# Mutations at the interface of a minibinder with ribosomal protein bL21

The target is the bacterial large ribosomal subunit protein bL21: MYAIIEVGGKQYKVEEGMELYTEKLVGYEPGAEVVLDKVLFVKGDSAKIGKPYVENAKVVAEVVKHGKDKKVLVVKFQGRKNYRRKKGHRQHYTALKIKKIEA

The starting design is a minibinder of 74 residues: GEEEIFRLAERLFREGEVARYFNEVLIRLLKKYKSKRELEEFGRRFDRRFENNEELREFMGMVVQVAIDVLEDQ

Modelled complex:
Amino acid sequence: MYAIIEVGGKQYKVEEGMELYTEKLVGYEPGAEVVLDKVLFVKGDSAKIGKPYVENAKVVAEVVKHGKDKKVLVVKFQGRKNYRRKKGHRQHYTALKIKKIEA
Amino acid sequence: GEEEIFRLAERLFREGEVARYFNEVLIRLLKKYKSKRELEEFGRRFDRRFENNEELREFMGMVVQVAIDVLEDQ
Repeated sequence: MYAIIEVGGKQYKVEEGMELYTEKLVGYEPGAEVVLDKVLFVKGDSAKIGKPYVENAKVVAEVVKHGKDKKVLVVKFQGRKNYRRKKGHRQHYTALKIKKIEA
Repeated sequence: GEEEIFRLAERLFREGEVARYFNEVLIRLLKKYKSKRELEEFGRRFDRRFENNEELREFMGMVVQVAIDVLEDQ
């Protein structure tokens, strides 16, 4: 069973028991429960496609920690040269433990 | 066609329209492609077209996987 959810302007594939890294969720402390109700798709016994969100579906998660990641943006380049401009960008994230997918 | 899907996906991604991206692209993939192989090949062509935009490729990868799972559930 998995779901596709929208968090912070991005989409993520989640399964129960996984640890998901998202852009920082302001207002949640480690240990807090987060209910993610922007569920685009659920694959359980059958497929449920949202319009745009699946009704009565939610993903229950627990905040594990917040942090910063500095290495993620080392990409690119080609044609033009100034690719290192992405190198110094810091990304604040929230780590979530996916507890349950309810649909 | 396929080029329309490429342009739609890039536009909706740039505009930040996550739910529309997922829904509209998925519907078009399921309408145009009829097998897992076709969807996987679409995914590879998409990845080549947008080789310089990893996040867009990740978004599409999730939509392609969903489309495959929907086809296999039928």

All structures and binding outcomes described here are predictions from computed models of the interface, and none has been measured.

## The aspartates of helix 4

The first trial mutates Asp69 to Pro in helix 4 of the binder, and the predicted outcome is a large loss of binding. Asp69 hydrogen bonds to target Tyr2 and lies against both that ring and target Lys43. With proline, the binder cannot be placed reliably on the target. Proline lacks the carboxylate and tends to disrupt helices, and either could explain the loss. The starting design remains the current lead.

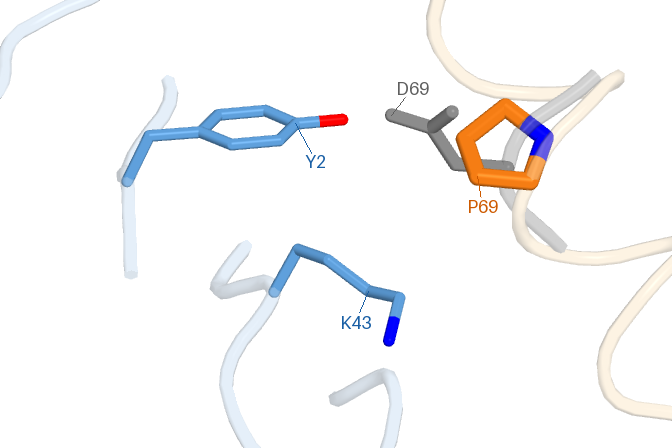
Asp69 to Pro beside target Tyr2 and Lys43, with the old side chain in gray, the new one in orange and the target's residues in blue. Throughout, dashed lines are the polar contacts of just the one model drawn; the text goes by what most predictions agree on, which may be fewer bonds.

Applied to the current lead, Asp73 to Ala is predicted to be neutral for binding and is not kept. Asp73 forms a salt bridge with target Lys43 and a hydrogen bond to the backbone of target Ala47, whereas alanine makes no lasting contact. These polar bonds appear to add little, perhaps because water competes for the same groups.

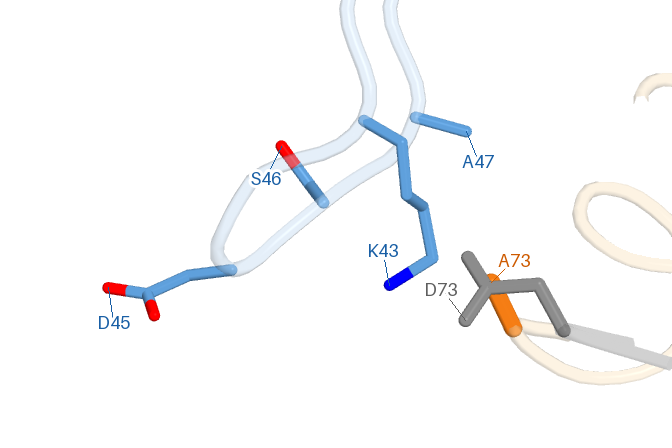
Asp73 to Ala, with target Lys43, Asp45, Ser46 and Ala47.

## Helix 2 and the target surface around Gln11 and Leu40

Upon mutation of Val18 to Asn together with Asp69 to Arg, the complex is predicted to form far less readily. Val18, in helix 2, rests against target Glu6, Gly9, Lys10 and Gln11, but the double mutant has no dependable bound arrangement. Asparagine makes a nonpolar contact polar, while arginine brings positive charge near target Lys43. Either could be harmful, and the trial does not separate them.

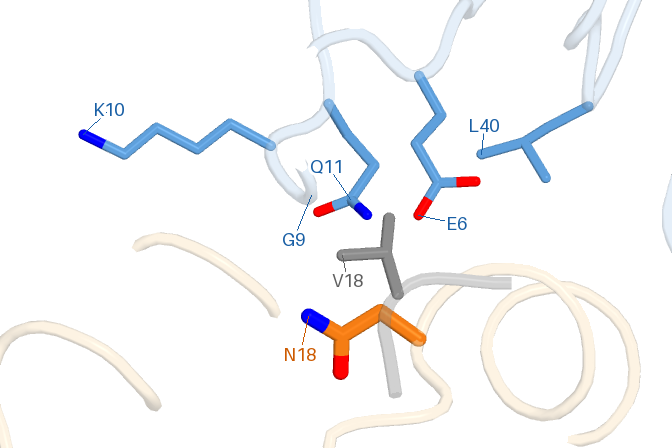
Val18 to Asn, with target Glu6, Gly9, Lys10, Gln11 and Leu40.

With Phe22 to Pro in place, the binder is expected to bind far worse. Phe22 extends from helix 2 onto a hydrophobic patch formed by Ile4, Leu40 and Phe41 of the target's strands. The proline variant yields no trustworthy model of the complex, plausibly because it both removes the ring and distorts the helix.

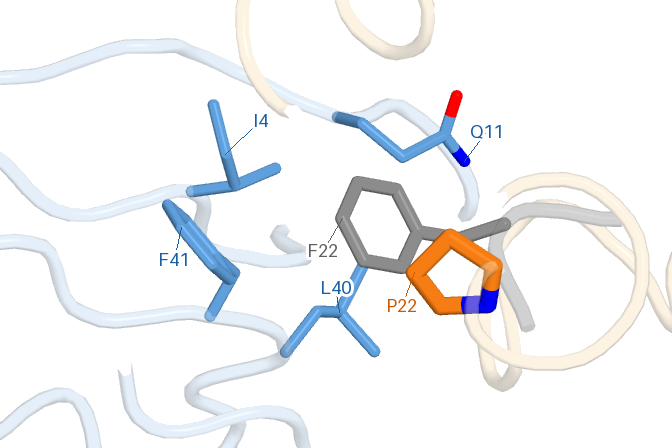
Phe22 to Pro, with target Ile4, Gln11, Leu40 and Phe41.

Consider next Tyr21 to Phe, which improves predicted binding and is carried forward in the current lead. The tyrosine only grazes target Gln11, and phenylalanine has no persistent contact, so direct interactions do not explain the gain. Removing the hydroxyl may suit the packing of helix 2 within the binder.

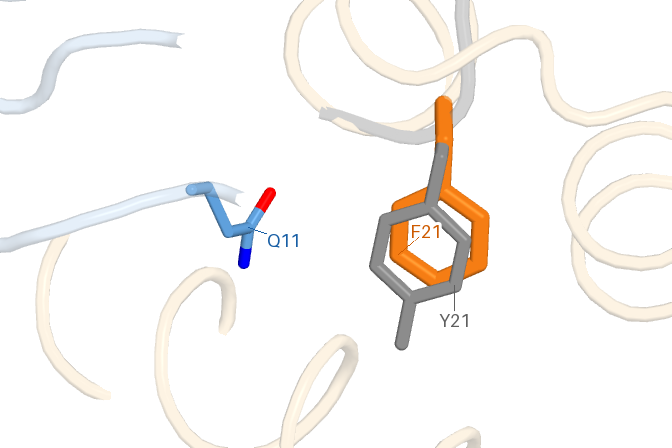
Tyr21 to Phe, with target Gln11.

The computed outcome of Ala19 to Trp is a large loss of binding. Ala19 fits against Pro52 and Tyr53 in a target loop. Tryptophan retains only the proline contact, and the hydrogen bond from the backbone of binder Phe59 to target Gln11 also disappears. A loss on another helix suggests that the indole is too large for the site and displaces the binder.

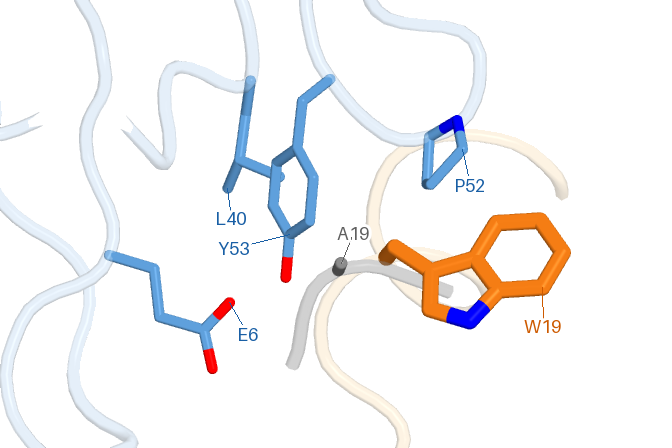
Ala19 to Trp, with target Glu6, Leu40, Pro52 and Tyr53.

Introduced into the current lead, Phe22 to Tyr disfavors predicted binding. The ring still meets target Ile4 and Leu40 but exchanges Phe41 for Gln11, while binder Met62 loses touch with target Tyr12. A hydroxyl is costly to bury among hydrophobic side chains, and it may draw the ring toward a more polar neighbor.

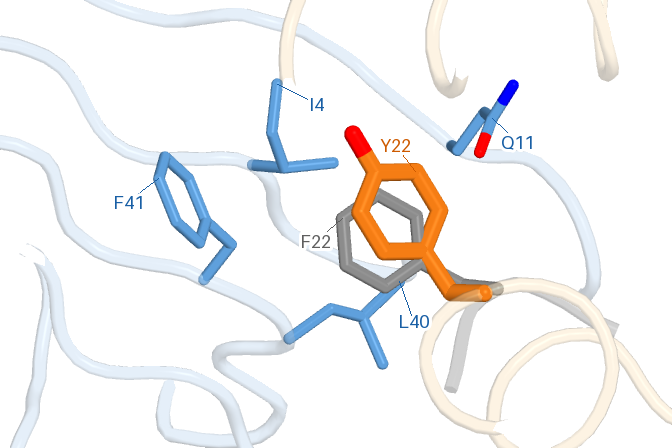
Phe22 to Tyr, with target Ile4, Gln11, Leu40 and Phe41.

Upon mutation of Val18 to Trp, the modelled complex forms far less readily. In the current lead, valine touches target Glu6 and Gly9, whereas tryptophan reaches only the glycine. The backbone of binder Phe59 again loses its bond to target Gln11. As at position 19, added bulk seems to prevent the binder from seating closely.

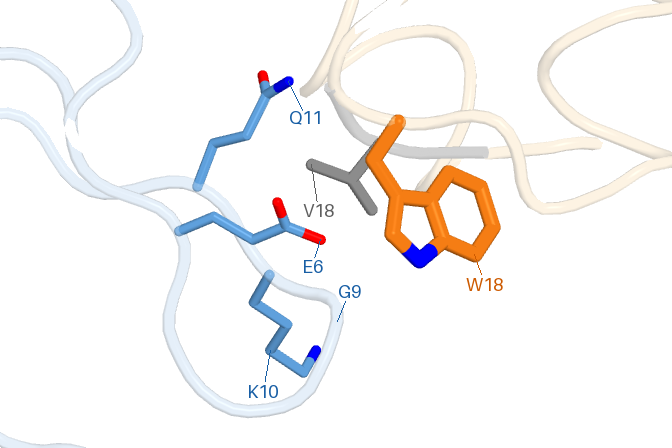
Val18 to Trp, with target Glu6, Gly9, Lys10 and Gln11.

## Position 59 and target Gln11

With Phe59 to Leu in helix 4, the binder is predicted to bind far worse. Phe59 lies against target Lys10 and Gln11 and bonds to the latter through its backbone. Leucine still touches Gln11 but gives up the lysine contact and the hydrogen bond, and binder Met62 separates from target Tyr12. Hydrophobic character alone is apparently insufficient here.

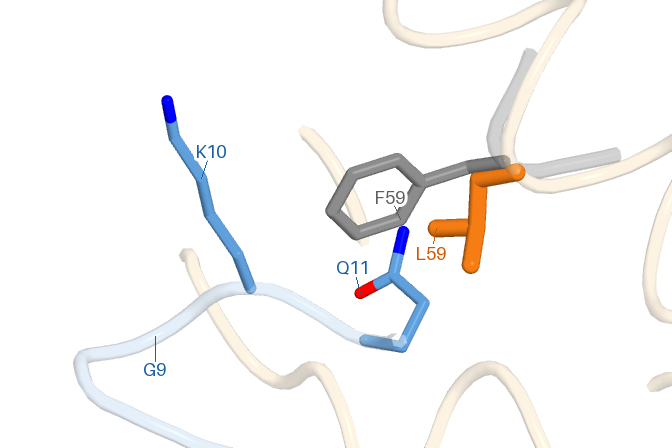
Phe59 to Leu, with target Gly9, Lys10 and Gln11.

Consider also Phe59 to Asn, which improves computed binding and joins Phe21 in the current lead. Like leucine, asparagine loses target Lys10, but it preserves the backbone hydrogen bond as well as the packing against target Gln11. The comparison suggests that the ring is dispensable provided this bond survives. A small amide may also suit these polar surroundings better than a hydrocarbon.

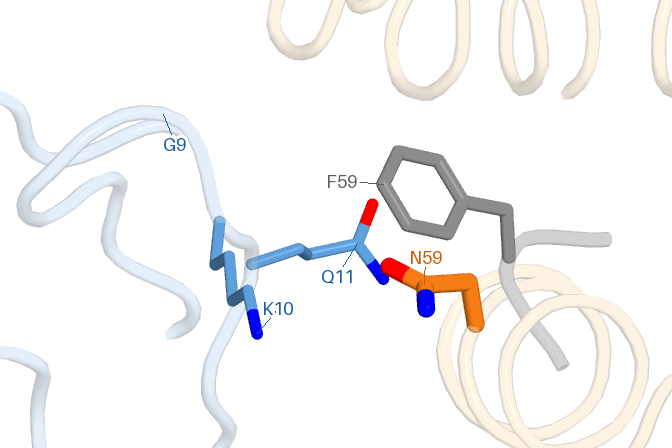
Phe59 to Asn, with target Gly9, Lys10 and Gln11.

## The target segment from Phe41 to Pro52

The predicted outcome of Asn23 to Tyr is no real change in binding, and the current lead stands. Asn23, in helix 2, touches target Pro52 and hydrogen bonds to its backbone. Tyrosine instead spreads over target Ile49, Gly50, Lys51 and Pro52, so broader packing may offset the missing bond.

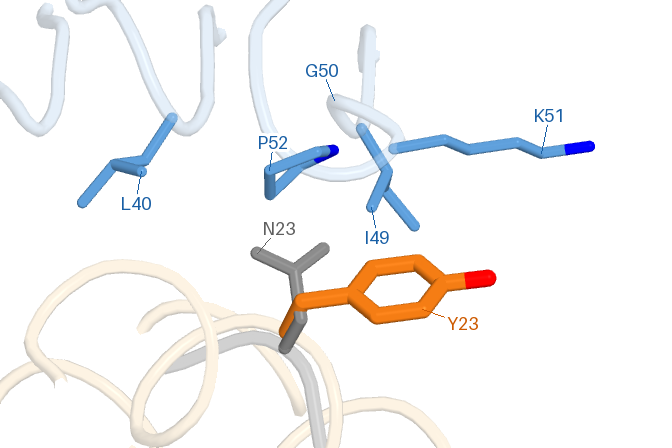
Asn23 to Tyr, with target Leu40, Ile49, Gly50, Lys51 and Pro52.

Applied together, Asn23 to Leu and Asp73 to His are neutral for predicted binding, and neither is retained. Leucine only brushes target Ile49, Gly50 and Pro52. Histidine gives up the aspartate's interactions with target Lys43, Ser46 and Ala47 and bonds to the backbone of target Asp45. Opposing effects could cancel, but the result agrees with the tolerance already seen at each position.

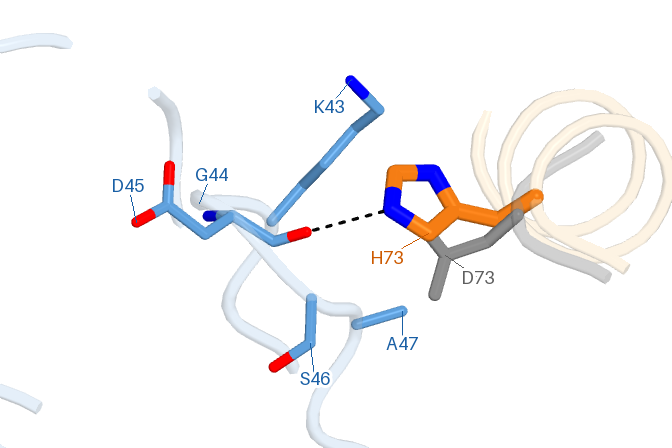
Asp73 to His, with target Lys43, Gly44, Asp45, Ser46 and Ala47.

When Asn23 to Tyr is combined with Asp69 to Gln, the complex is expected to form less readily. Tyrosine covers target Gly50, Lys51 and Pro52. Glutamine stays against target Lys43 but neither bonds to nor touches target Tyr2, and binder Met62 loses target Ile4 and Lys13. Because Asn23 to Tyr alone is neutral in the same lead, the loss probably arises at position 69, where aspartate's shorter reach and negative charge may matter.

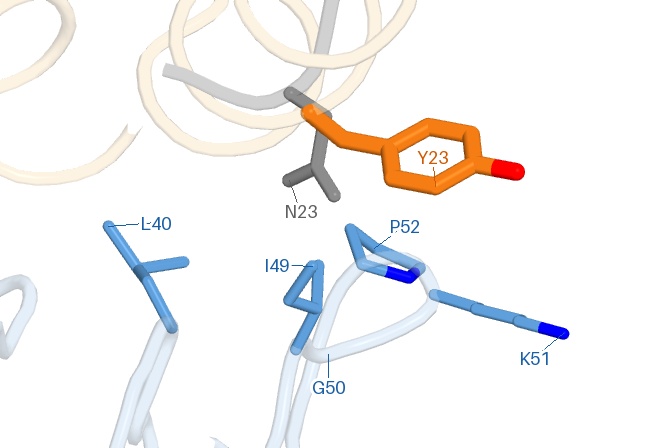
Asn23 to Tyr in the double mutant, with target Leu40, Ile49, Gly50, Lys51 and Pro52.

With Ile27 to Met and Val66 to Ala in place, the binder is predicted to bind better, and both mutations enter the current lead. On helix 2, methionine reaches target Ile49, whereas isoleucine makes no stable contact. On helix 4, alanine keeps valine's contact with target Phe41 but not with target Ile4. A longer reach at one site or a closer fit at the other could be responsible, and neither mutation is tested alone.

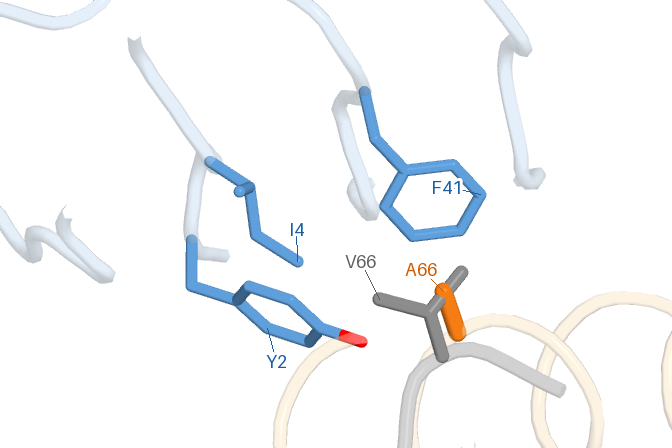
Val66 to Ala, with target Tyr2, Ile4 and Phe41.

## The surroundings of target Lys10 and Ile49

Consider Phe21 to His, which worsens predicted binding. In this lead the phenylalanine lightly touches target Gln11. Histidine holds no regular contact, and the salt bridge from binder Glu55 to target Lys10 is lost. Since phenylalanine outperforms both tyrosine and histidine, position 21 seems to prefer a nonpolar ring, probably for an indirect structural reason.

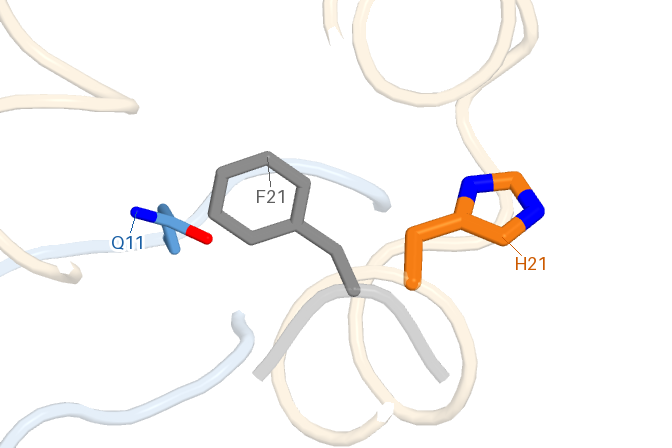
Phe21 to His, with target Gln11.

The modelled outcome of Glu55 to Pro is essentially unchanged binding, and the mutation is not adopted. Proline removes the salt bridge from helix 4 to target Lys10 and supplies no steady contact in its place. The bridge therefore appears dispensable, and its loss is unlikely to explain the preceding trial by itself.

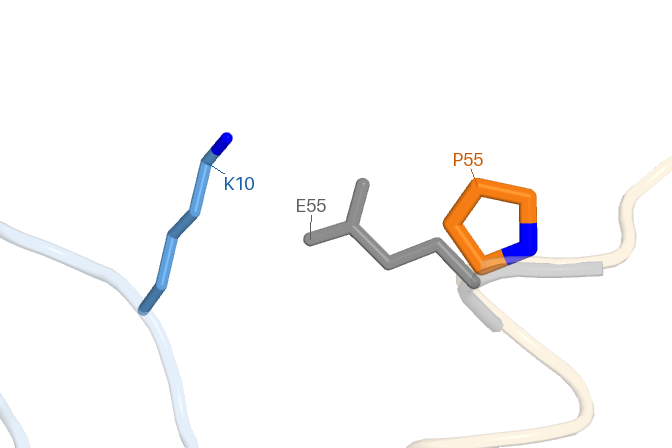
Glu55 to Pro, with target Lys10.

Applied to the current lead, Val70 to Leu is computed to be neutral and is set aside. From helix 4, valine touches target Phe41 and Ile49, while leucine touches target Phe41 and Ala47. Binder Met27 also loses its contact with target Ile49. The larger side chain seems to redistribute the hydrophobic packing without net benefit.

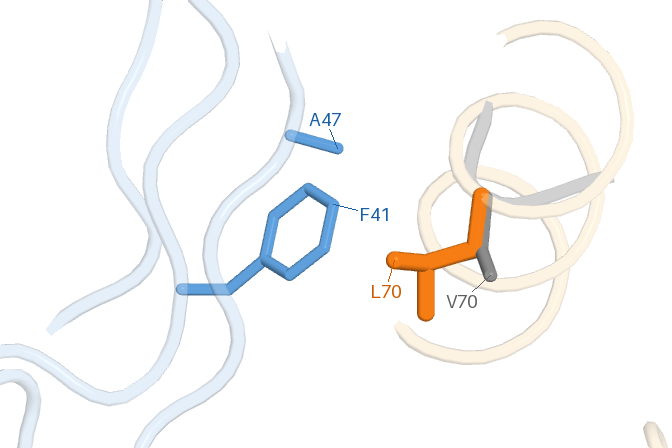
Val70 to Leu, with the old binder laid onto the new pose and target Phe41 and Ala47 drawn.

Upon mutation of Asn23 to Phe, the complex is predicted to form about as readily, so asparagine stays. The ring abandons target Pro52 and its backbone hydrogen bond to lie along target Ile49, Gly50 and Lys51. As with tyrosine, surface packing appears to substitute for the polar bond.

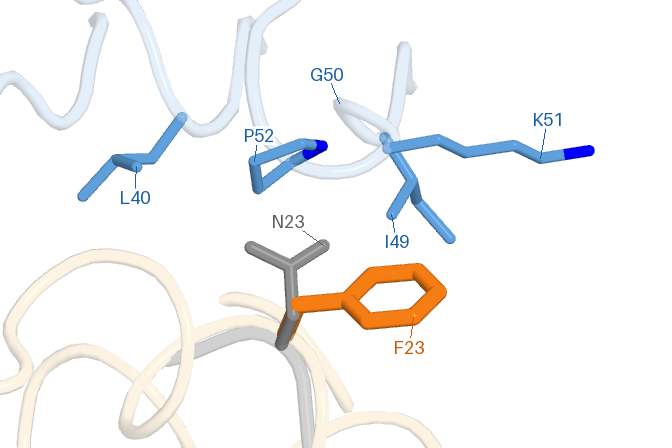
Asn23 to Phe, with target Leu40, Ile49, Gly50, Lys51 and Pro52.

With Val18 to His in place, the binder is expected to bind worse. Histidine touches target Gly9 and hydrogen bonds to its backbone, but forfeits valine's contacts with target Glu6, Lys10 and Gln11. The salt bridge of binder Glu55 is also lost. Together with the tryptophan result, this suggests that a compact fit matters more here than an added hydrogen bond.

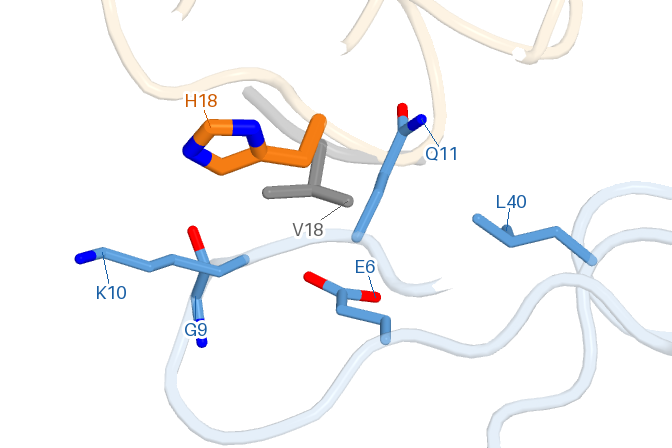
Val18 to His, with target Glu6, Gly9, Lys10, Gln11 and Leu40.

## The interface as a whole

The best design of the series carries Tyr21 to Phe, Ile27 to Met, Phe59 to Asn and Val66 to Ala. It is predicted to bind far better than the starting design, and its interface is modelled with confidence.

Its sequence is: GEEEIFRLAERLFREGEVARFFNEVLMRLLKKYKSKRELEEFGRRFDRRFENNEELRENMGMVVQAAIDVLEDQ

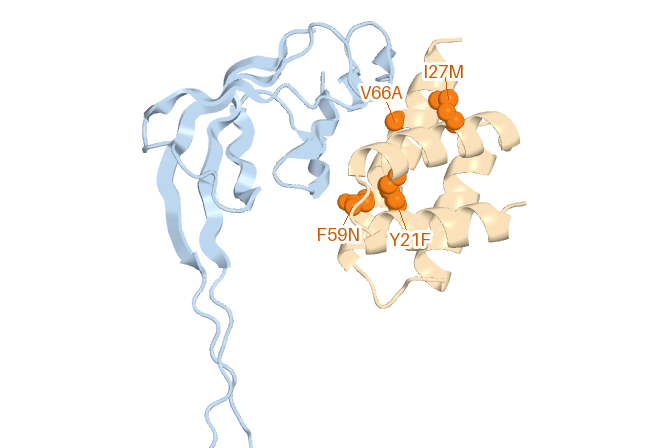
The final complex, with the target in pale blue, the binder in pale orange and the side chains that differ from the start as orange spheres.

The predictions favor a binder that lays helices 2 and 4 closely across the target's strands and adjoining loops. On helix 2, they favor a compact valine at position 18 beside target Gly9, a small alanine at 19 against target Pro52 and Tyr53, and phenylalanine at 22 on target Ile4, Leu40 and Phe41, supported by a nonpolar ring at 21. On helix 4, they favor asparagine at 59, with its backbone bonded to target Gln11, and aspartate at 69 against target Tyr2 and Lys43. Binder Met27 and Ala66 are favored as a pair. Binder Leu26 and Met62 add nonpolar contacts, although neither is varied.

Binder positions 23, 55, 70 and 73 accept the substitutions tried with little predicted effect, even where a salt bridge is removed. The changes to avoid, according to the predictions, are bulky residues at 18 or 19, polar rings at 21 or 22, leucine at 59, proline at 22, and replacement of the aspartate at 69.